A lysine on one of the target's strands lay at the center of this binding site, with a helix to one side and lysine-bearing loops beyond. The target was an NlpC/P60 domain-containing protein from Campylobacterales, possibly one domain of a longer chain, and the design was a 63-residue minibinder. Nothing was tested at the bench: every structure and every change in binding came from a computational model.

Target sequence: MLKKYLFLFLIPLFFTACSYTTNPLVNPNIENIQSDDELTNLLLNHYYEWKGVKYKYGGNSKKGIDCSAFIQKTYITKLNVKIPRTTYYQSRVGKSVAKINAKAGDLVFFKTGKNSRHVGIYLDDGKFMHVSKKKGVIISSLDNIYFKKHFWKIQRVLEEN

Starting binder: VNLSGMTKKENKAELRAAIKDTKAEIRKNATKALMMRLVSLEVILNEVEDMPDGSEKGYYVVQ

The two are predicted to dock like this:
């Protein structure tokens, strides 16, 4: 009697568990992200983990981070993609994309002074996340007068094929 | 949210109320649209906070 009930309880658990564990490709990296909406949600979750972390020149941690370090950390930790450390070299990877064609994950670059460049990650609806010297890790709009004036270019690093 | 004709203090209060309501909706069912609405409201709030005190400028939230 007891052996028969124990055997019956084991059978349903095996079939239920198998369906969950047979989809390992959903989790690991960029090649498993199937839409711009899925990528946008991943980047937004990352933003709320880092929101308000202070700017620090040359910083690369939650104790302080600079703009290009935040881009690099986002790419390696969430997308498993290596990119250069500095804004200068980040502006030279991938392919140029027109502003109207920007999509989630694209790198947005600004010329903020003679030798000063700034970088963020495009999200959606003209919004991008970046590290402000004043406000730390924040989301801003490309339609803001300051960022519109200083806009330089967009680079797409994430390939679709 | 229509912020036209409001003071900086009134604009911030309206934006904070809309943010609170949007967060409550997200807790029920998080969607990309609700998350982007929250982002848009927070962006506008930050821009309002940078305005001079006593500013007559208003902001709009485009749905």
């Amino acid at each position: 009697m007891l052996k028969k009930y124990l055997f019956l309880f084991l059978i349903p658990l095996f079939f239920t568990a198998c369906s969950y564990t047979t989809n390992p490709l959903v989790n690991p990296n960029i090649e498993n992200i199937q839409s711009d909406d899925e990528l946008t949600n991943l980047l937004l979750n990352h933003y709320y983990e880092w929101k308000g972390v202070k700017y620090k020149y040359g910083g690369n941690s939650k104790k302080g981070i600079d703009c290009s370090a935040f881009i690099q950390k986002t790419y390696i930790t969430k997308l498993n993609v290596k990119i250069p450390r500095t804004t200068y070299y980040q502006s030279r990877v991938g392919k140029s994309v027109a502003k109207i064609n920007a999509k989630a994950g694209d790198l947005v670059f600004f010329k903020t002074g003679k030798n000063s460049r700034h970088v963020g990650i495009y999200l959606d609806d003209g919004k991008f996340m970046h590290v402000s010297k004043k406000k730390g890790v924040i989301i801003s709009s490309l339609d803001n007068i300051y960022f519109k004036k200083h806009f330089w270019k967009i680079q797409r690093v994430l390939e679709e094929n | 949210v229509n912020l036209s004709g409001m003071t900086k203090k009134e604009n911030k209060a309206e934006l904070r109320a809309a943010i609170k309501d949007t967060k409550a909706e997200i807790r029920k069912n998080a969607t990309k649209a609700l998350m982007m609405r929250l982002v848009s409201l927070e962006v506008i709030l930050n821009e309002v906070e940078d305005m001079p005190d006593g500013s007559e400028k208003g902001y709009y939230v485009v749905q």

That lysine was target K127, and the binder met the site with its second helix. In the middle, binder M36, V39 and V43 lay against K127, while M35 rested on target L44 and Y48. At one end, binder K32 formed salt bridges with target D37 and D124. Farther along, binder E42 paired with target K51 and D50 with target K134 and K135, while binder N46 and E47 supplied hydrogen bonds. Each variant was built on the template, meaning the best design so far, and judged against it.

The read on K32->S/V39->I was a probable large loss in predicted affinity. Binder K32 had bridged target D37 and D124, and V39 had fitted against target K127 and I139, but the variant could not be placed with confidence. Serine lacks the charge and reach for those salt bridges, and isoleucine may have crowded the center. Either could have been responsible.

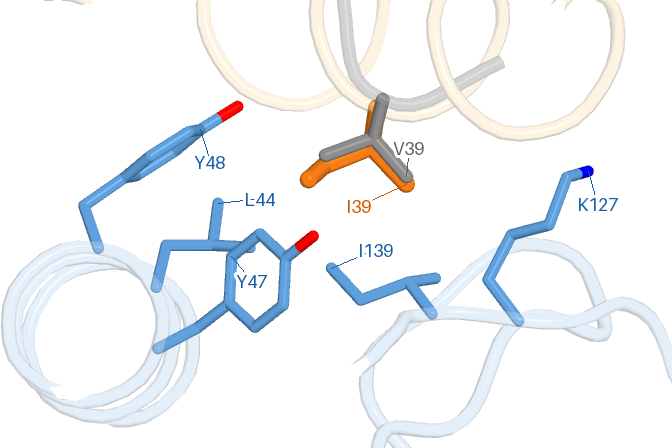
V39->I near target L44, Y48, K127 and I139, with the old side chain gray, the new one orange and target residues blue. Here and below, any dashes link polar atoms that lie close in one sampled model; the text goes by what most predictions agree on, which may be fewer bonds.

K32->F/M35->V/E42->N/D50->E was predicted to be highly unfavorable for binding. No reliable pose emerged. Phenylalanine removed the positive charge facing target D37 and D124, asparagine removed the negative charge facing target K51, and valine shortened the side chain that had reached target L44 and Y48. With so much altered, the mild swap at binder position 50 could not be judged.

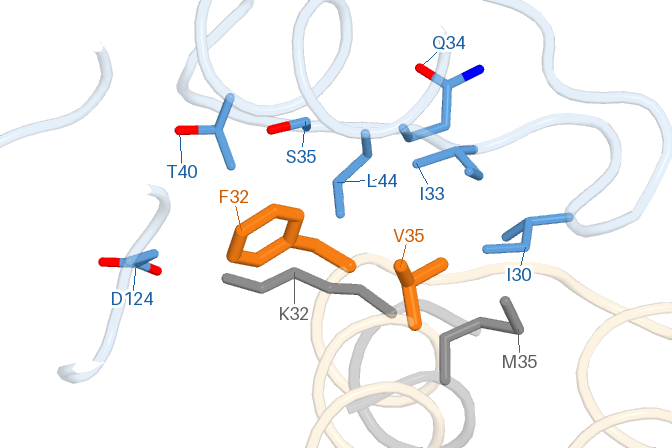
K32->F and M35->V, with target residues including T40, L44 and D124.

One would have expected the L38->F/E42->K variant to bind much more weakly than the template. Binder L38 had only grazed target Y48, whereas E42 had hydrogen-bonded to it and paired with target K51. The new arrangement was uncertain, but a lysine facing another lysine plausibly turned attraction into repulsion.

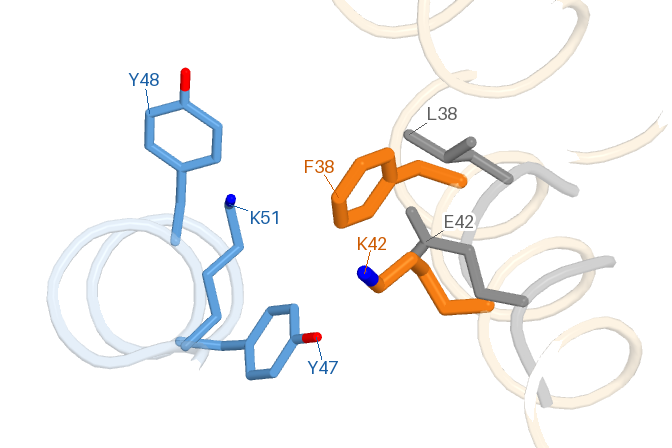
E42->K and L38->F beside target Y47, Y48 and K51.

In the E42->F/D50->E variant, the binder's modelled hold was far weaker. The model settled on no dependable placement. Phenylalanine could replace neither of binder E42's polar links to target Y48 and K51. Glutamate at position 50 kept the charge suited to target K134 and K135, although its extra length might also have mattered.

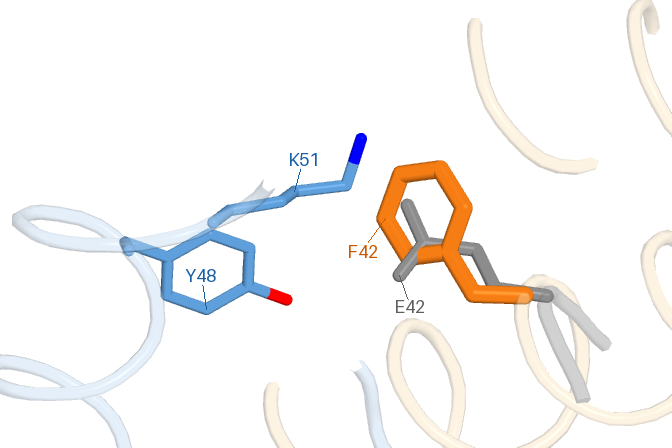
E42->F beside target Y48 and K51.

V39->L/E42->W left the predicted hold much looser than the template's. Again there was no trustworthy pose. Tryptophan gave up the salt bridge to target K51, and leucine put a larger, differently branched group where valine had met target K127 and I139. Added hydrophobic bulk seemed a poor trade for the original fit and charge.

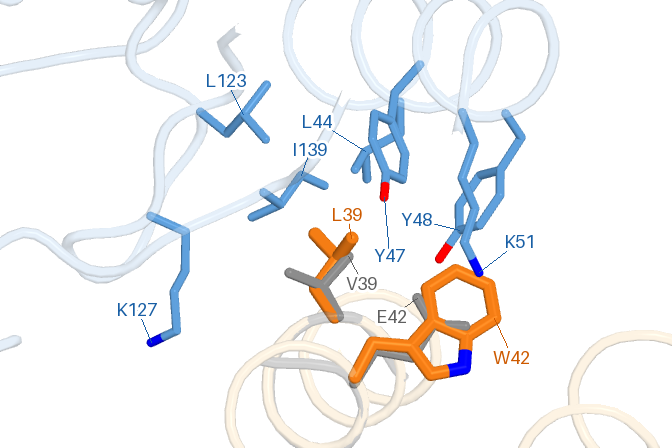
V39->L and E42->W, overlaid on the earlier design's pose, near target Y48, K51, K127 and I139.

For S40->N/E47->K, the computed verdict was a probable large drop in affinity. Binder S40 had hardly reached target D125 and K127, and asparagine now hydrogen-bonded to both. However, lysine at 47 lost the glutamate's hydrogen bond to target N144 and found no steady partner, while binder V43 came off target S140. The charge reversal may have been costly on this lysine-rich surface. Whatever the cause, new hydrogen bonds did not guarantee a better design.

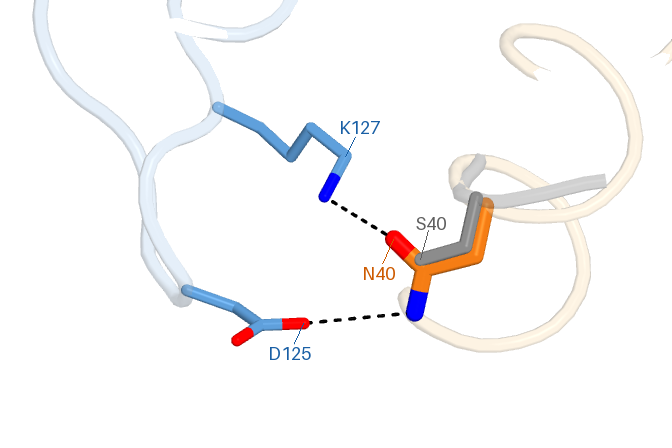
S40->N beside target D125 and K127.

Against this target, M35->F/S40->Y/V43->Q/D50->Q was computed to be strongly unfavorable. Its position on the target was unresolved. The swaps put rigid rings near target L44 and K127, made a polar residue of the valine that had lain on target K127, I139 and S140, and neutralized the partner of target K134 and K135. Their separate costs could not be told apart.

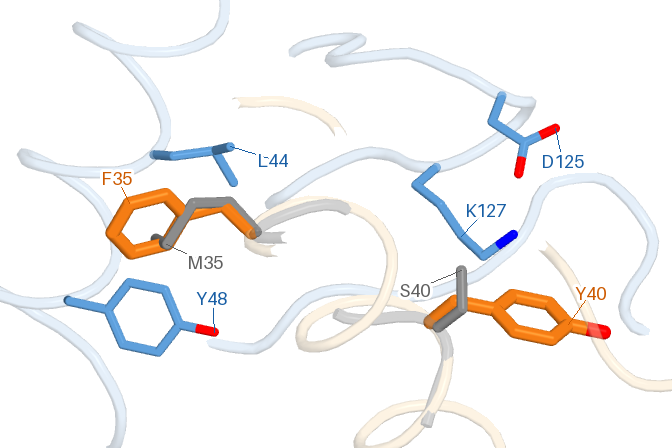
M35->F and S40->Y, superimposed on the earlier design's pose, with target L44, Y48, D125 and K127.

The L38->A/E42->Q variant was expected to bind more weakly than the template. Neither new residue kept a steady contact, so the links to target Y48 and K51 disappeared. Binder K32 also stopped packing against target D124, and binder N46 against target I138. Glutamine has nearly the shape of glutamate without its charge, which suggested that the charge mattered, though the trimmed leucine might have contributed.

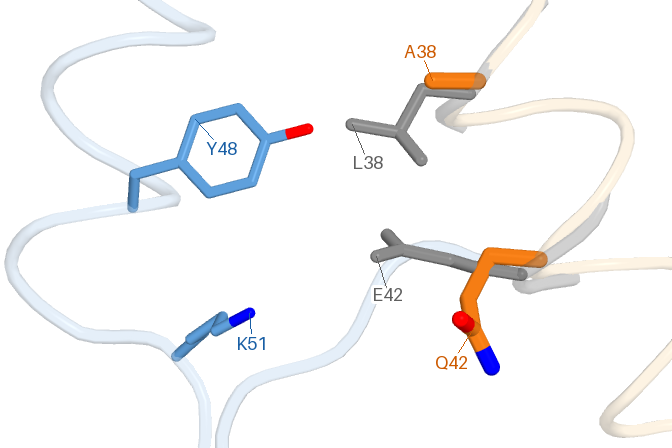
E42->Q and L38->A beside target Y48 and K51.

With N11->Q/M35->R, the binder's predicted hold was stronger. Binder position 11, on the first helix, had no steady target contact in either form. Methionine at 35 had lain on target L44 and Y48. Arginine gave up Y48 but kept L44, and added hydrogen bonds to target N41, including its backbone, and N45. It probably suited this spot because its aliphatic stem could cover the leucine while its tip donated hydrogen bonds to the asparagines. Both swaps were carried into the new template.

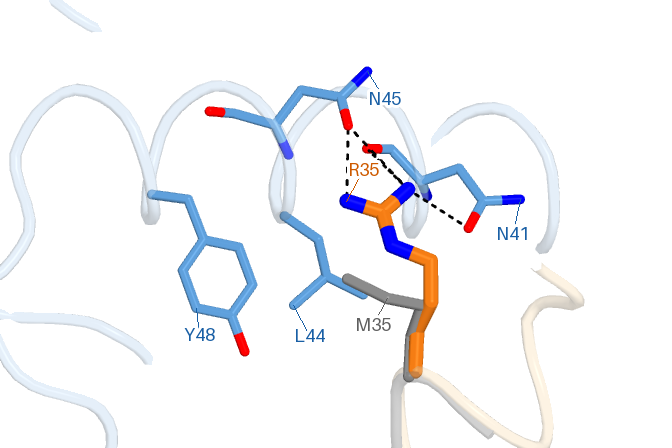
M35->R among target N41, L44, N45 and Y48.

E49->K/V62->I left the modelled hold about as it was. Neither binder position engaged the target steadily, before or after. Position 49 lay on the binding helix, yet even a charge reversal there passed without evident effect, presumably because it had no partner to lose. The template was retained.

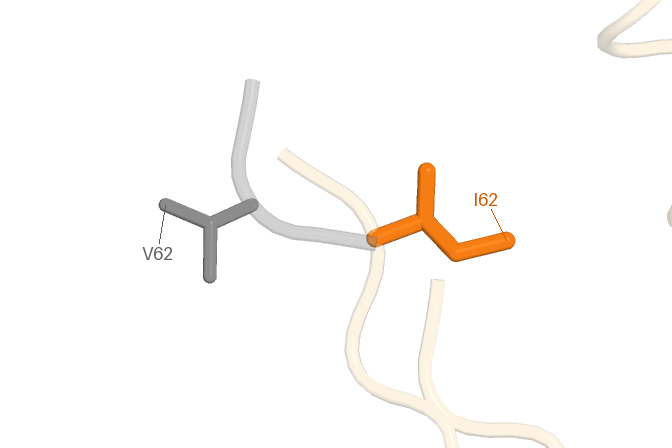
V62->I, with no target residue near enough to be drawn.

The forecast for R35->L/L38->M/S40->Q/V43->Q was a probable steep loss in affinity. No credible pose was found. Leucine could not supply the arginine's hydrogen bonds to target N41 and N45, and glutamine replaced the compact valine on target K127 and I139. The swaps at binder positions 38 and 40, both marginal contacts, further blurred the cause.

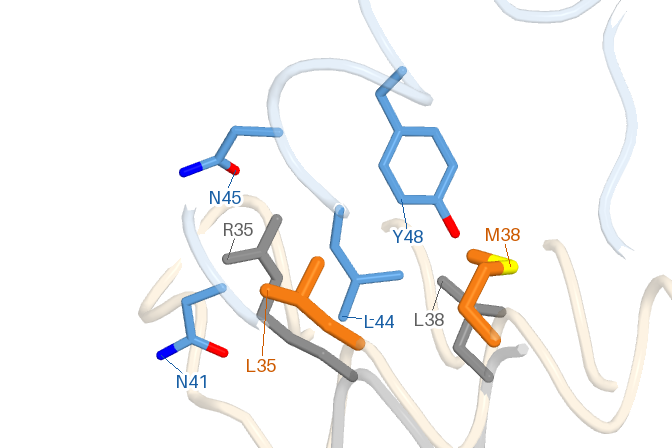
R35->L and L38->M near target N41, L44, N45 and Y48.

V39->E/S40->I came out as very unfavorable in the binding prediction. A glutamate near target K127 might have looked attractive, but binder V39 had made a packing contact there, shared with target I139. Burying a carboxylate in that setting was plausibly expensive, and isoleucine added bulk next door. With no reliable placement of the variant, both explanations remained inferences.

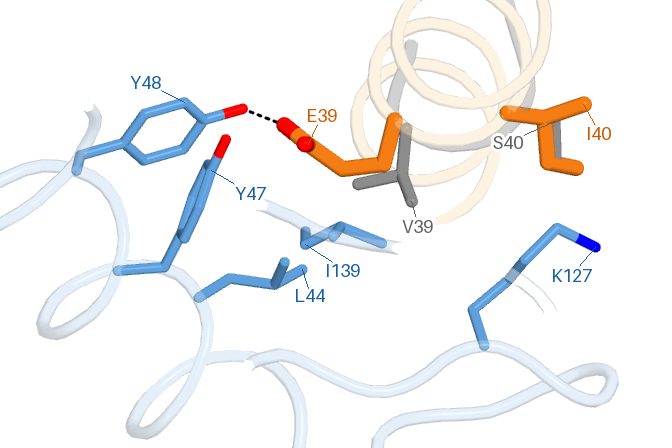
V39->E and S40->I near target L44, Y48, K127 and I139.

One would have expected E14->A/E25->A/K57->M/Q63->N to bind about as tightly as the template. These binder positions lay on the first helix and the terminal loop, without steady target contacts on either side of the swap. Binder E42 lost its hydrogen bond to target Y48, hinting that this bond mattered less than its salt bridge. The swaps were not kept.

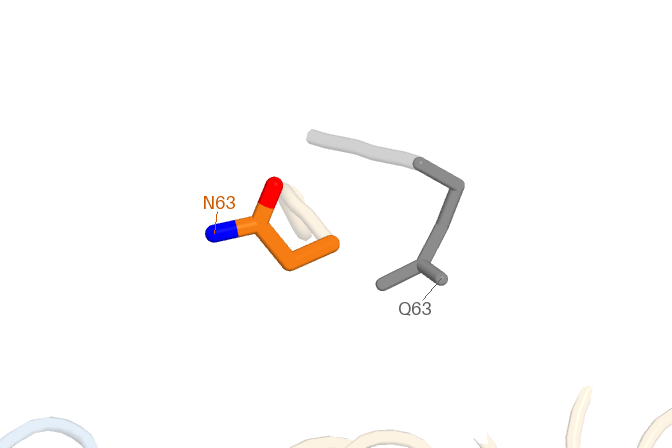
Q63->N, with the old binder laid onto the new pose and no target residue close enough to show.

In the E42->W/V43->I/N46->W/E49->W variant, the computed hold was much weaker. The model could not seat it convincingly. Tryptophans displaced binder E42, the partner of target K51, and binder N46, which by then hydrogen-bonded to and packed against target K135. Isoleucine also enlarged the central valine at 43. Large rings probably fitted this polar stretch badly, though no single swap was isolated.

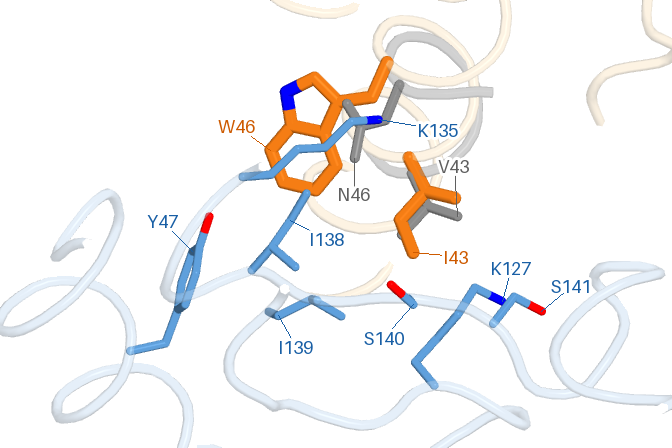
V43->I and N46->W, with target residues including K127, K135, I138 and I139.

V1->L/A33->P/R37->Y/N46->S left the predicted hold tighter than the template's. Only binder position 46 touched the target steadily. Serine gave up the asparagine's packing on target K135 but hydrogen-bonded to that residue, now through a backbone link as well. Meanwhile, binder R35 lost its bond to the backbone of target N41. A small polar side chain may have let the helix settle against the K135 loop, but the other swaps, including a proline in the binding helix, could have acted indirectly. All four entered the template.

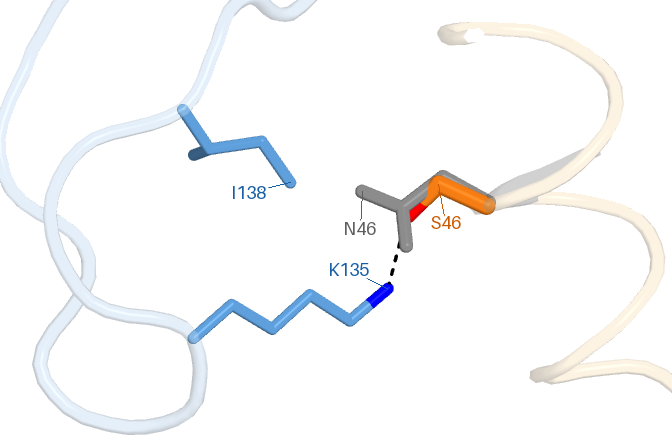
N46->S beside target K135 and I138.

The read on K32->D/V43->Q was that predicted affinity probably fell sharply. Aspartate at 32 hydrogen-bonded to target N41, but it lost the salt bridges to target D37 and D124 and sat close to the like charge of D37. Glutamine at 43 exchanged target I139 for S141 while keeping K127 and S140. Binder V39 gained contact with target L44, and binder M36 left K127. Repulsion and disturbed central packing were both plausible causes.

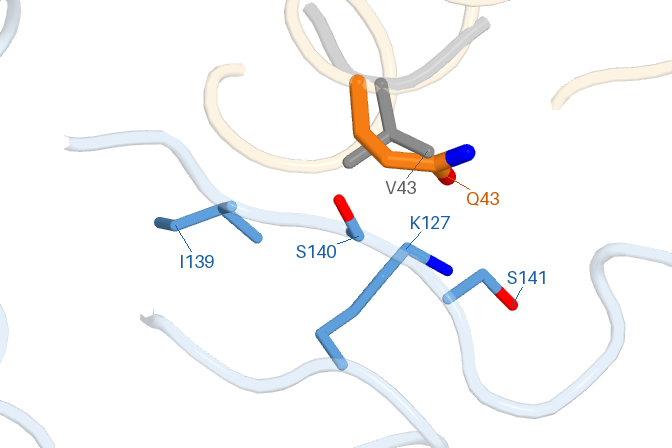
V43->Q against target K127, I139, S140 and S141.

A13->K/R35->M/D53->E/K57->R was modelled as unfavorable for binding. Of these binder positions, only 35 had steady target contacts. Methionine returned to target L44 and Y48, the hydrogen bonds to target N41 and N45 vanished, and the pose shifted, with binder K32 packing on target D124 instead of N41. This mirrored the earlier gain with arginine and strengthened the case for it, although other swaps had accompanied it both times.

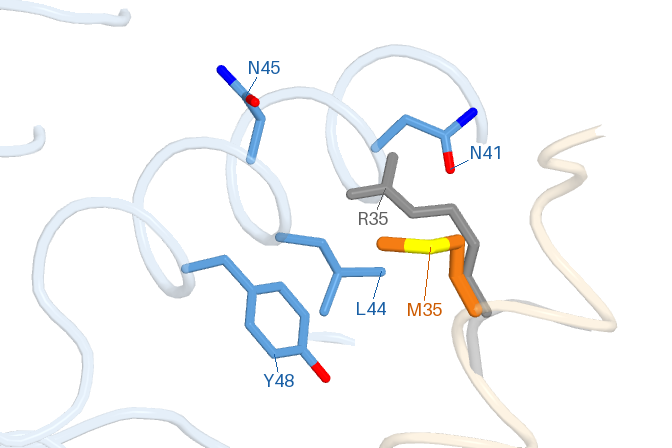
R35->M among target N41, L44, N45 and Y48.

The A13->T/I44->A variant was expected to bind about as tightly as the template. Neither binder position made a steady target contact in either form. Binder R35 regained its bond to the backbone of target N41, and binder V43 lost contact with target S140. These small changes either canceled or mattered little, and the template stood.

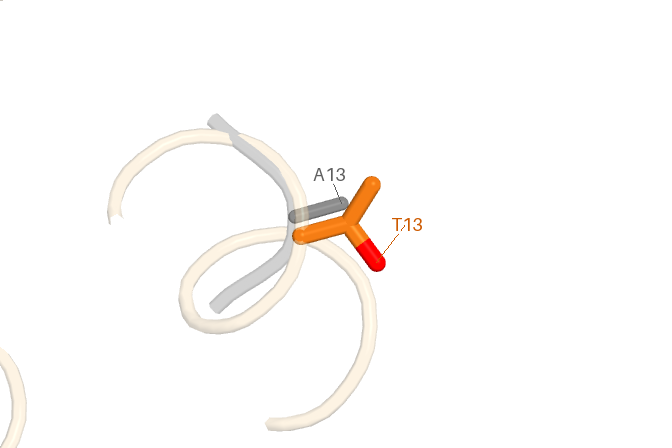
A13->T, with no target residue within drawing distance.

The best design overall was therefore the template carrying V1->L/N11->Q/A33->P/M35->R/R37->Y/N46->S. It was predicted to bind better than the starting design, with a confidently modelled interface.

Final binder: LNLSGMTKKEQKAELRAAIKDTKAEIRKNATKPLRMYLVSLEVILSEVEDMPDGSEKGYYVVQ

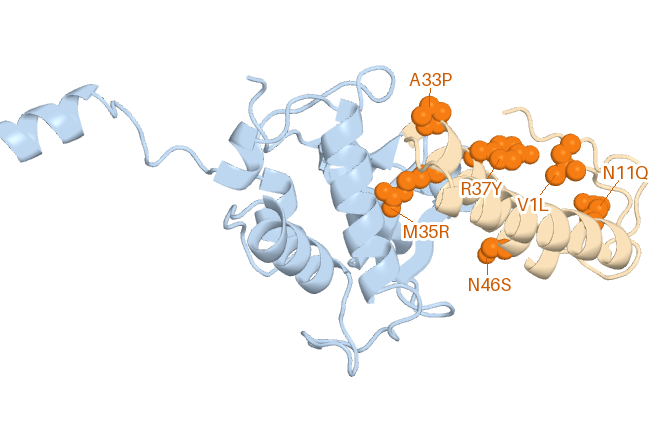
The whole final complex, with the target pale blue, the binder pale orange and side chains that differ from the start as orange spheres.

Taken together, the predictions favored a helix with a nonpolar middle and correctly matched charges on either side. They favored lysine at binder position 32, facing target D37 and D124, glutamate at 42, facing target K51, and aspartate at 50, facing target K134 and K135. Arginine at binder 35 appeared best suited to covering target L44 while bonding to N41 and N45. In the center, the compact binder valines at 39 and 43 lay on target K127 and I139, beside binder M36, which was never varied. Serine at binder 46 and glutamate at 47 provided hydrogen bonds to target K135 and N144.

Because the swaps always came in groups, these preferences were inferences from recurring patterns. The predictions argued against removing or reversing the paired charges, enlarging the central valines or making them polar, and crowding the binding face with aromatic rings. Variants that changed only positions out of contact with the target made little predicted difference.